Student: The target is the ATP synthase epsilon chain from Bacillota: MADKSLHLQIIALDRILYDGQITKLTINSTGGELTILPNHMPIVAVIEPAPIYVHEEDGNERIVVIHGGYFNLFDNDLLVVADDAIFAEEIDRAREEEAVKEAEHDINETRGDNLQLARAKVRLQRSLMNLQVADSLSKLK

The starting design is a 75-residue minibinder: SEHRPLTPEERERYARATRELDYYMHRTFETLAQAIRAKAAGDDDAERRLRRRVFELYALVREYAEAVIELQAIQ

Structure prediction before any mutation:
Amino acid sequence: MADKSLHLQIIALDRILYDGQITKLTINSTGGELTILPNHMPIVAVIEPAPIYVHEEDGNERIVVIHGGYFNLFDNDLLVVADDAIFAEEIDRAREEEAVKEAEHDINETRGDNLQLARAKVRLQRSLMNLQVADSLSKLK
Amino acid sequence: SEHRPLTPEERERYARATRELDYYMHRTFETLAQAIRAKAAGDDDAERRLRRRVFELYALVREYAEAVIELQAIQ
């Protein structure tokens, strides 16, 4: 008999975000949707910054924004290790808007340090994606 | 849906990298859980040490994940 669920674990470097049984995981990126169902063949992939959709056994959907990382699927065990991650409902729009302004300022003020510039661009991209996801949730209300 | 099959050497590297990735991803999770428990117990020295180890383990995860993904892309 095929299993009806996956064991999903999501950690960021600073905390454990998720540990539970799910019915599917959906990654929506610029290249399209990737859906992982129970009994999917083994796969390892980079997670580019993207919202992922966690479909729980009770029918609830949780959205986690992953800001870079890797996932490893084997035998219905799915482990996500992320540089940074946030549940969509935890996103504070005002804080993210301020973070965008700060990152844009830092980009404009960076003088010749490629590492500092790259880090500021990463912070900008993370906050812009968080805002986009938060806006999508507002429209669902 | 492979582009080409892996050579025997590449297949051996793929199997090894896959095993190491699995190991280090689980070690990262376990070590982070230990750090969280140390924080809850008020053991600041243990928490600090364990969080440093999490960063080290994640670097290994990145190394092996990139090796696995590179070899997957050939196939």

How does it sit on the target?

Tutor: Two helices lie across the target's strands. The first, from binder L21 to I36, meets target Q9, I11, R15, I16, V44, N72, L79 and V81. The second, from binder R51 to Q72, runs from the target's L13–D14 loop past Y70 to V44. These structures and all binding outcomes are model predictions, so experiments might show something different.

Student: Is binding gained or reduced with the binder replacement V68I?

Tutor: Reduced, in the prediction. This second-helix position still touches target V44, but binder Q72 loses its contacts with V44, and binder I69 leaves target Y70. The extra bulk may displace its neighbours. The start remains the working design.

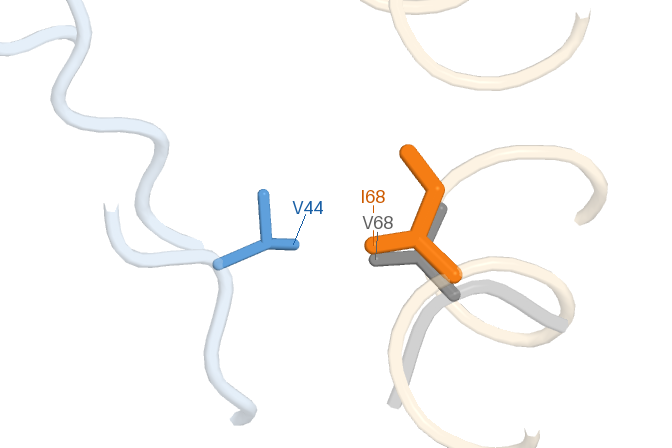
V68I beside target V44, with the old side chain gray, the new one orange and target residues blue. Dashes in these pictures mark polar contacts in a single prediction; the text follows the consensus of the predictions, so the two can differ.

Student: Can you tell me whether E66A improves or worsens binding?

Tutor: It is predicted to worsen it. Binder E66, in the second helix, lies against target Y70 and hydrogen-bonds to it. Alanine has neither the reach nor the polar group and makes no lasting contact. Binder I69 also loses its packing.

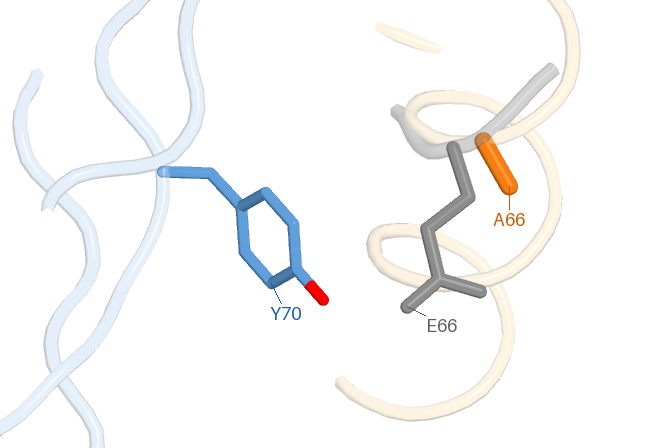
E66A beside target Y70.

Student: Claim: the Q72I candidate and the working design bind about equally. True or false?

Tutor: False; its predicted binding is far worse. Binder Q72, late in the second helix, rests on target V44 and hydrogen-bonds to its backbone. Isoleucine cannot supply that bond, a plausible cause, though the candidate has no reliable placement to inspect.

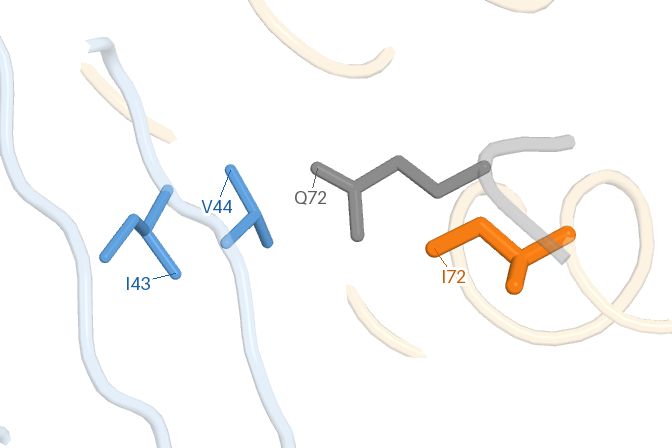
Q72I with target I43 and V44.

Student: Could V68F give the binder a tighter hold?

Tutor: No, a looser one is expected. Phenylalanine keeps valine's contact with target V44, and the first helix gains contacts. However, binder E66 loses its hydrogen bond to target Y70, and binder I69 leaves target V44 and A45. Together with V68I, this suggests limited room.

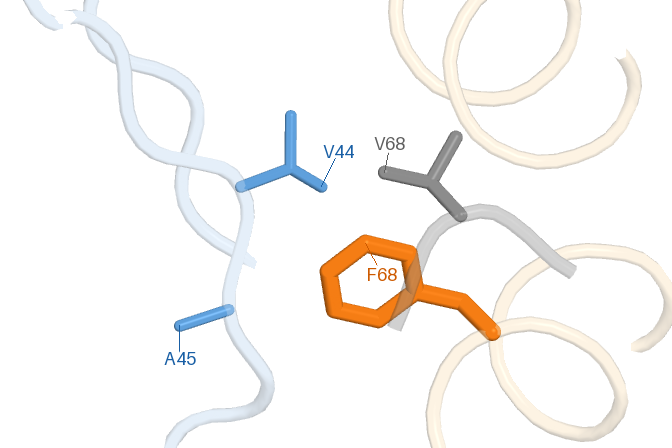
V68F with target V44 and A45.

Student: Where does Y58Q land relative to the working design?

Tutor: Far below it in predicted binding. Binder Y58, in the second helix, covers target L13, V81, A82 and D83, and hydrogen-bonds to D83. Glutamine retains only L13 and V81. A flexible chain may fill this site less well than a ring.

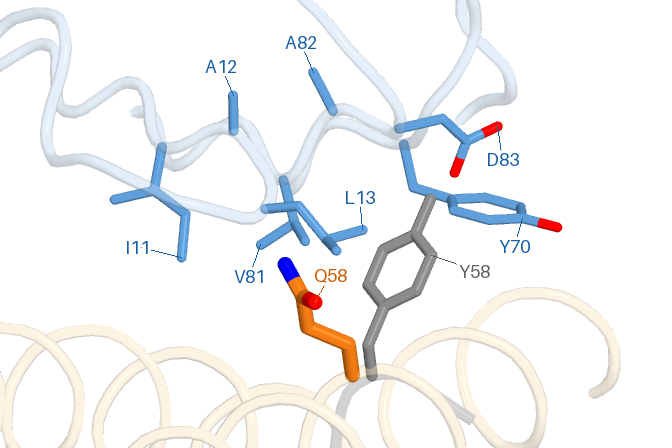
Y58Q with target residues including L13, V81, A82 and D83.

Student: Is binding gained or reduced with I69Y?

Tutor: Greatly reduced, by the prediction. Binder I69, in the second helix, nestles among target V44, A45 and Y70. Tyrosine may be too large for that space, but how this candidate docks is uncertain.

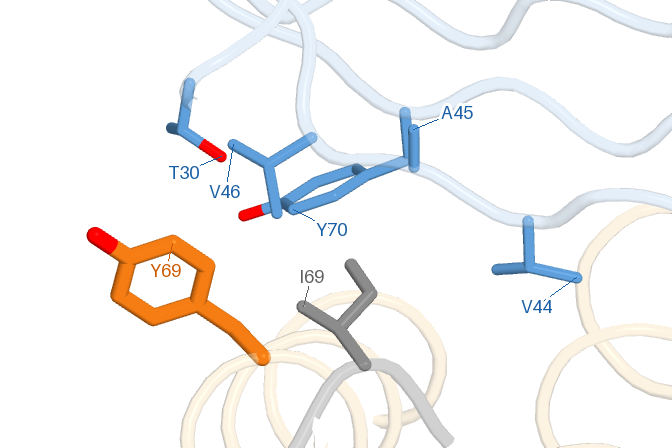
I69Y with target residues including V44, A45 and Y70.

Student: Does Q72E improve or worsen binding?

Tutor: It worsens computed binding sharply. Glutamate only grazes target V44, without the backbone hydrogen bond, and binder I69 loses target Y70. Glutamine's amide can donate a hydrogen bond, whereas charged glutamate and isoleucine cannot, which would explain both replacements.

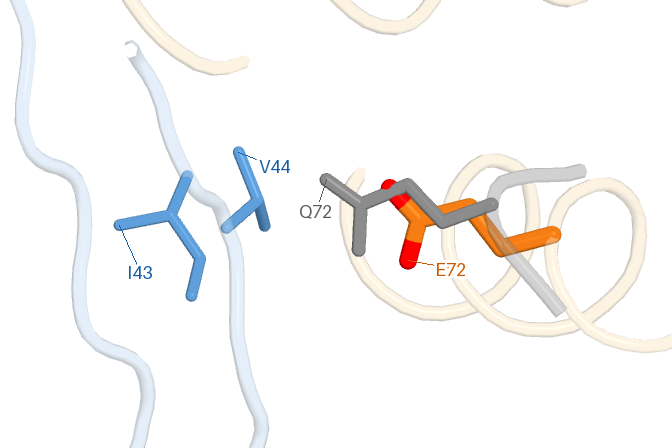
Q72E with target I43 and V44.

Student: Suppose I claim that H26I binds about as well as the working design. True or false?

Tutor: False; it is modelled as binding far worse. Binder H26, in the first helix, leans on target L79, which isoleucine hardly reaches. Histidine's shape may fit better, though this small contact change doesn't fully explain so large a drop.

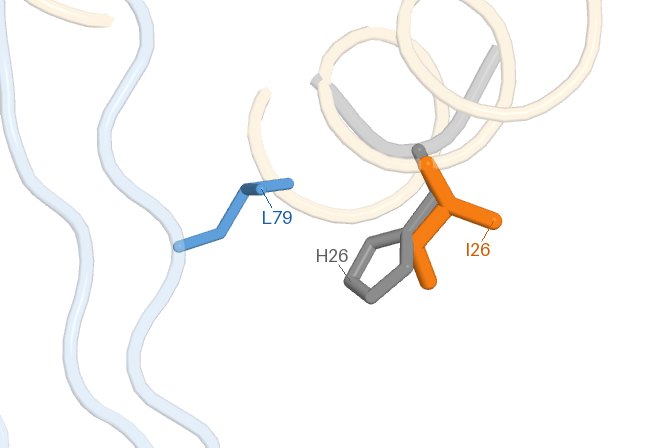
H26I beside target L79.

Student: Could I69K tighten the hold?

Tutor: No, the predicted hold is much looser. Lysine trades target V44, A45 and Y70 for V46. Despite some new first-helix contacts, binder T28 and V68 lose their packing, and binder E66 its hydrogen bond. A long, charged chain seems ill suited to this largely nonpolar patch.

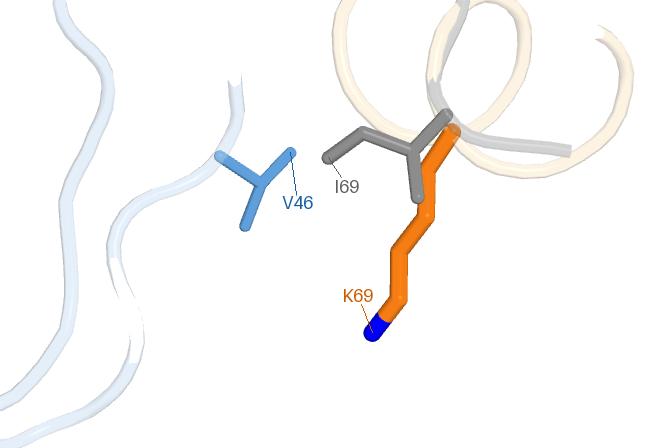
I69K beside target V46, with the old binder laid onto the new pose.

Student: Where does F29K land against the working design?

Tutor: Above it in predicted binding. Binder F29, in the first helix, lies over target Q9, I11 and I16. Lysine keeps I11 and adds a hydrogen bond to Q9. Binder T28, L32 and I69 lose some packing, but a hydrocarbon stem with a polar tip apparently suits this mixed surface. F29K joins the working design.

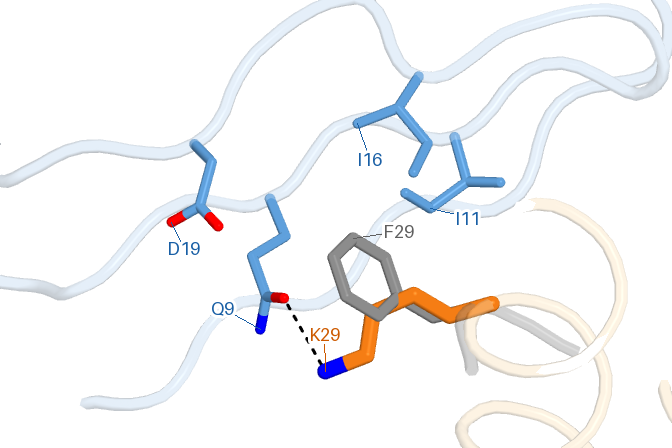
F29K with target Q9, I11, I16 and D19.

Student: On that background, is binding gained or reduced with I69V?

Tutor: Reduced, the prediction says. Valine, one carbon smaller, merely brushes target V44 and A45, where isoleucine packs. Binder E66 and Q72 lose their hydrogen bonds, although binder D22 gains one to target N72. Isoleucine's reach seems to matter.

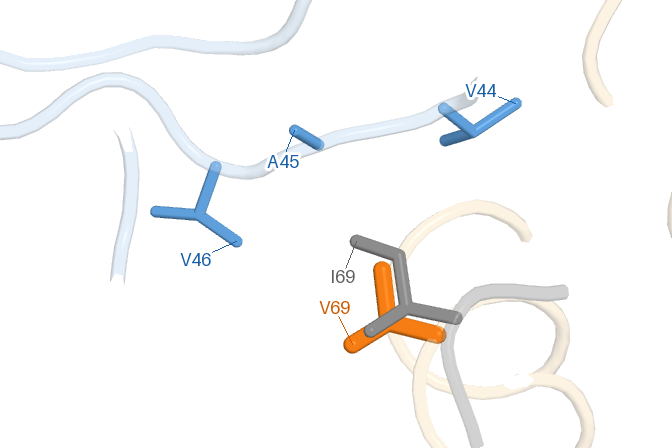
I69V with target V44, A45 and V46.

Student: Can you tell me whether R51I improves or worsens binding?

Tutor: It is expected to worsen it greatly. Binder R51 reaches from the second helix to hydrogen-bond with the backbone of target D14. Isoleucine's side chain cannot, so a tether to that loop is probably lost, though the candidate's position is unresolved.

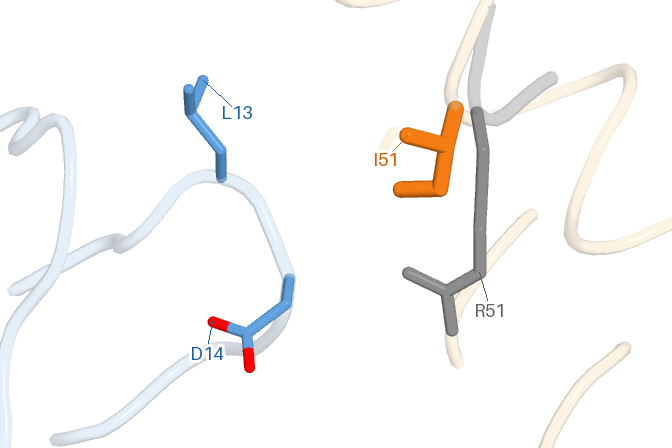
R51I with target L13 and D14, the candidate laid onto the earlier design's pose.

Student: Claim: A65F and the working design bind about equally. True or false?

Tutor: False; the candidate's computed binding is far worse. Binder A65, in the second helix, sets its methyl group against target Y70. A phenyl ring probably crowds this close approach, but no dependable arrangement emerges to confirm it.

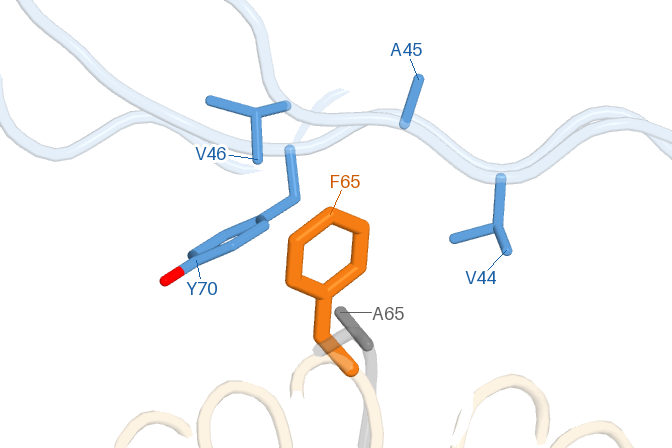
A65F with target V44, A45, V46 and Y70.

Student: Could Y58H give a tighter hold?

Tutor: Yes, a tighter one is predicted. Histidine keeps target L13 and V81, giving up tyrosine's contacts with target Y70 and D83. Meanwhile, binder M25 gains target Y70, and binder K29 gains target I16 and a salt bridge to target D19. Glutamine keeps the same local partners yet fares badly, so a compact ring may be what helps, although Y58Q lacks K29 and the comparison is imperfect. Y58H is carried forward.

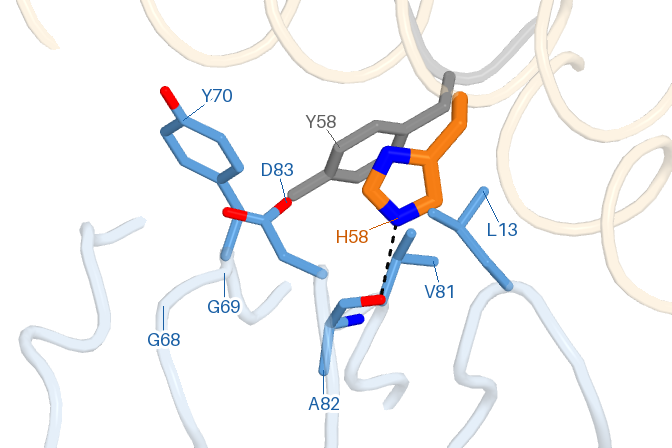
Y58H with target residues including L13, Y70, V81 and D83.

Student: Where does R62K land relative to this working design?

Tutor: On par in predicted binding. Binder R62, in the second helix, now touches target Y70 and forms a salt bridge with target D83. Lysine keeps Y70 without the bridge, while binder H58 picks up target A82. The bridge appears dispensable, but the working design keeps arginine.

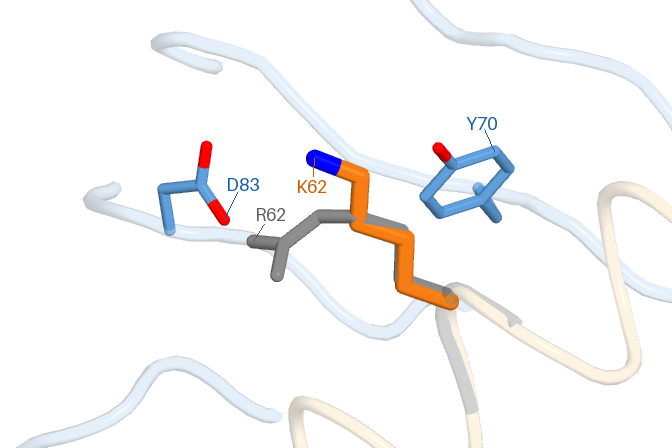
R62K with target Y70 and D83.

Student: Is binding gained or reduced with L21R?

Tutor: Much reduced, as modelled. Binder L21, in the first helix, sits against target V44 and N72. Arginine finds no stable partner, and the binder docks differently, perhaps because burying a charge there is costly.

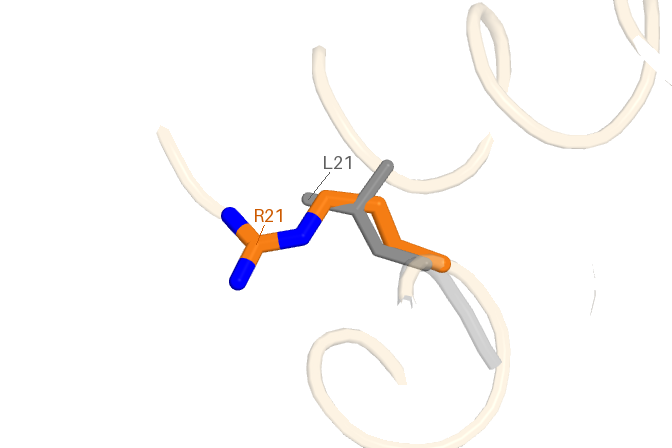
L21R with the old binder laid onto the new pose and no target residue close enough to draw.

Student: Does L32R improve or worsen binding?

Tutor: It worsens predicted binding greatly. Binder L32, in the first helix, touches target D14, R15 and I16. Arginine keeps these, adding target I11 and a hydrogen bond to the backbone of target L13. Yet binder M25 loses target Y70, and binder K29 loses target I16 and D19. Those losses, or positive charge beside target R15, may outweigh the additions.

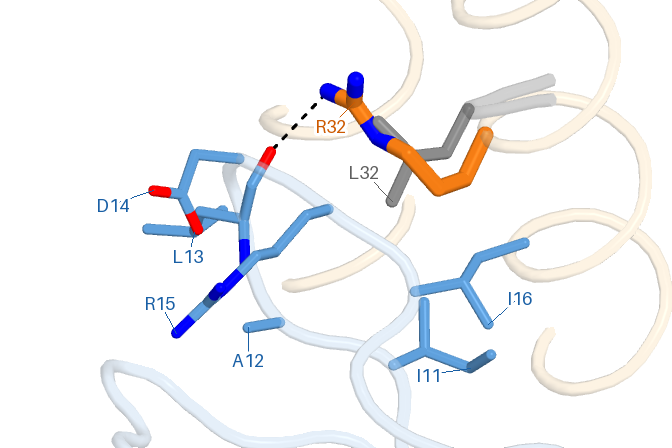
L32R with the target stretch from I11 to I16.

Student: Which design is best overall?

Tutor: The one carrying F29K and Y58H, with a confidently modelled interface and far better predicted binding than the start: SEHRPLTPEERERYARATRELDYYMHRTKETLAQAIRAKAAGDDDAERRLRRRVFELHALVREYAEAVIELQAIQ

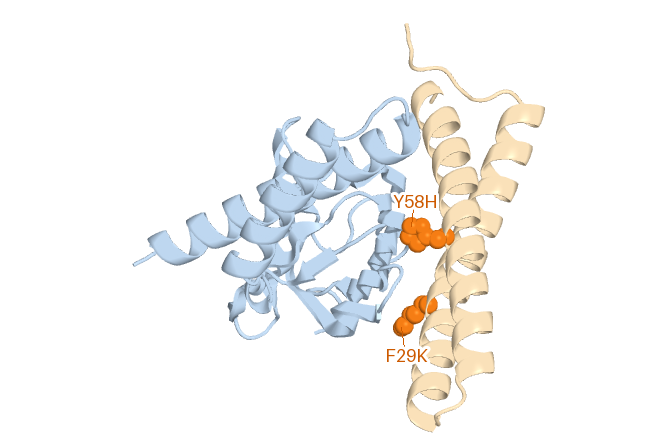
The final complex, with the target pale blue, the binder pale orange and the F29K and Y58H side chains as orange spheres.

Student: What does this target want from a binder?

Tutor: The predictions favor closely fitted nonpolar side chains around target V44, Y70 and V81: leucine at binder position 21, alanine at 65, valine at 68 and isoleucine at 69. Binder M25 also contacts this region broadly, though no replacement tests it. They favor histidine at binder 26 and 58, and leucine at 32.

Around that core, they favor polar side chains with specific partners: binder K29 with target Q9 and D19, binder R51 with the target's D14 backbone, binder E66 with target Y70, and binder Q72 with the target's V44 backbone. Binder position 62 accepts arginine or lysine.

On the binder, they argue against extra bulk at 65, 68 or 69, trimming 69, glutamine at 58, positive charge at 21, 32 or 69, and removing the hydrogen bonds at 51, 66 or 72.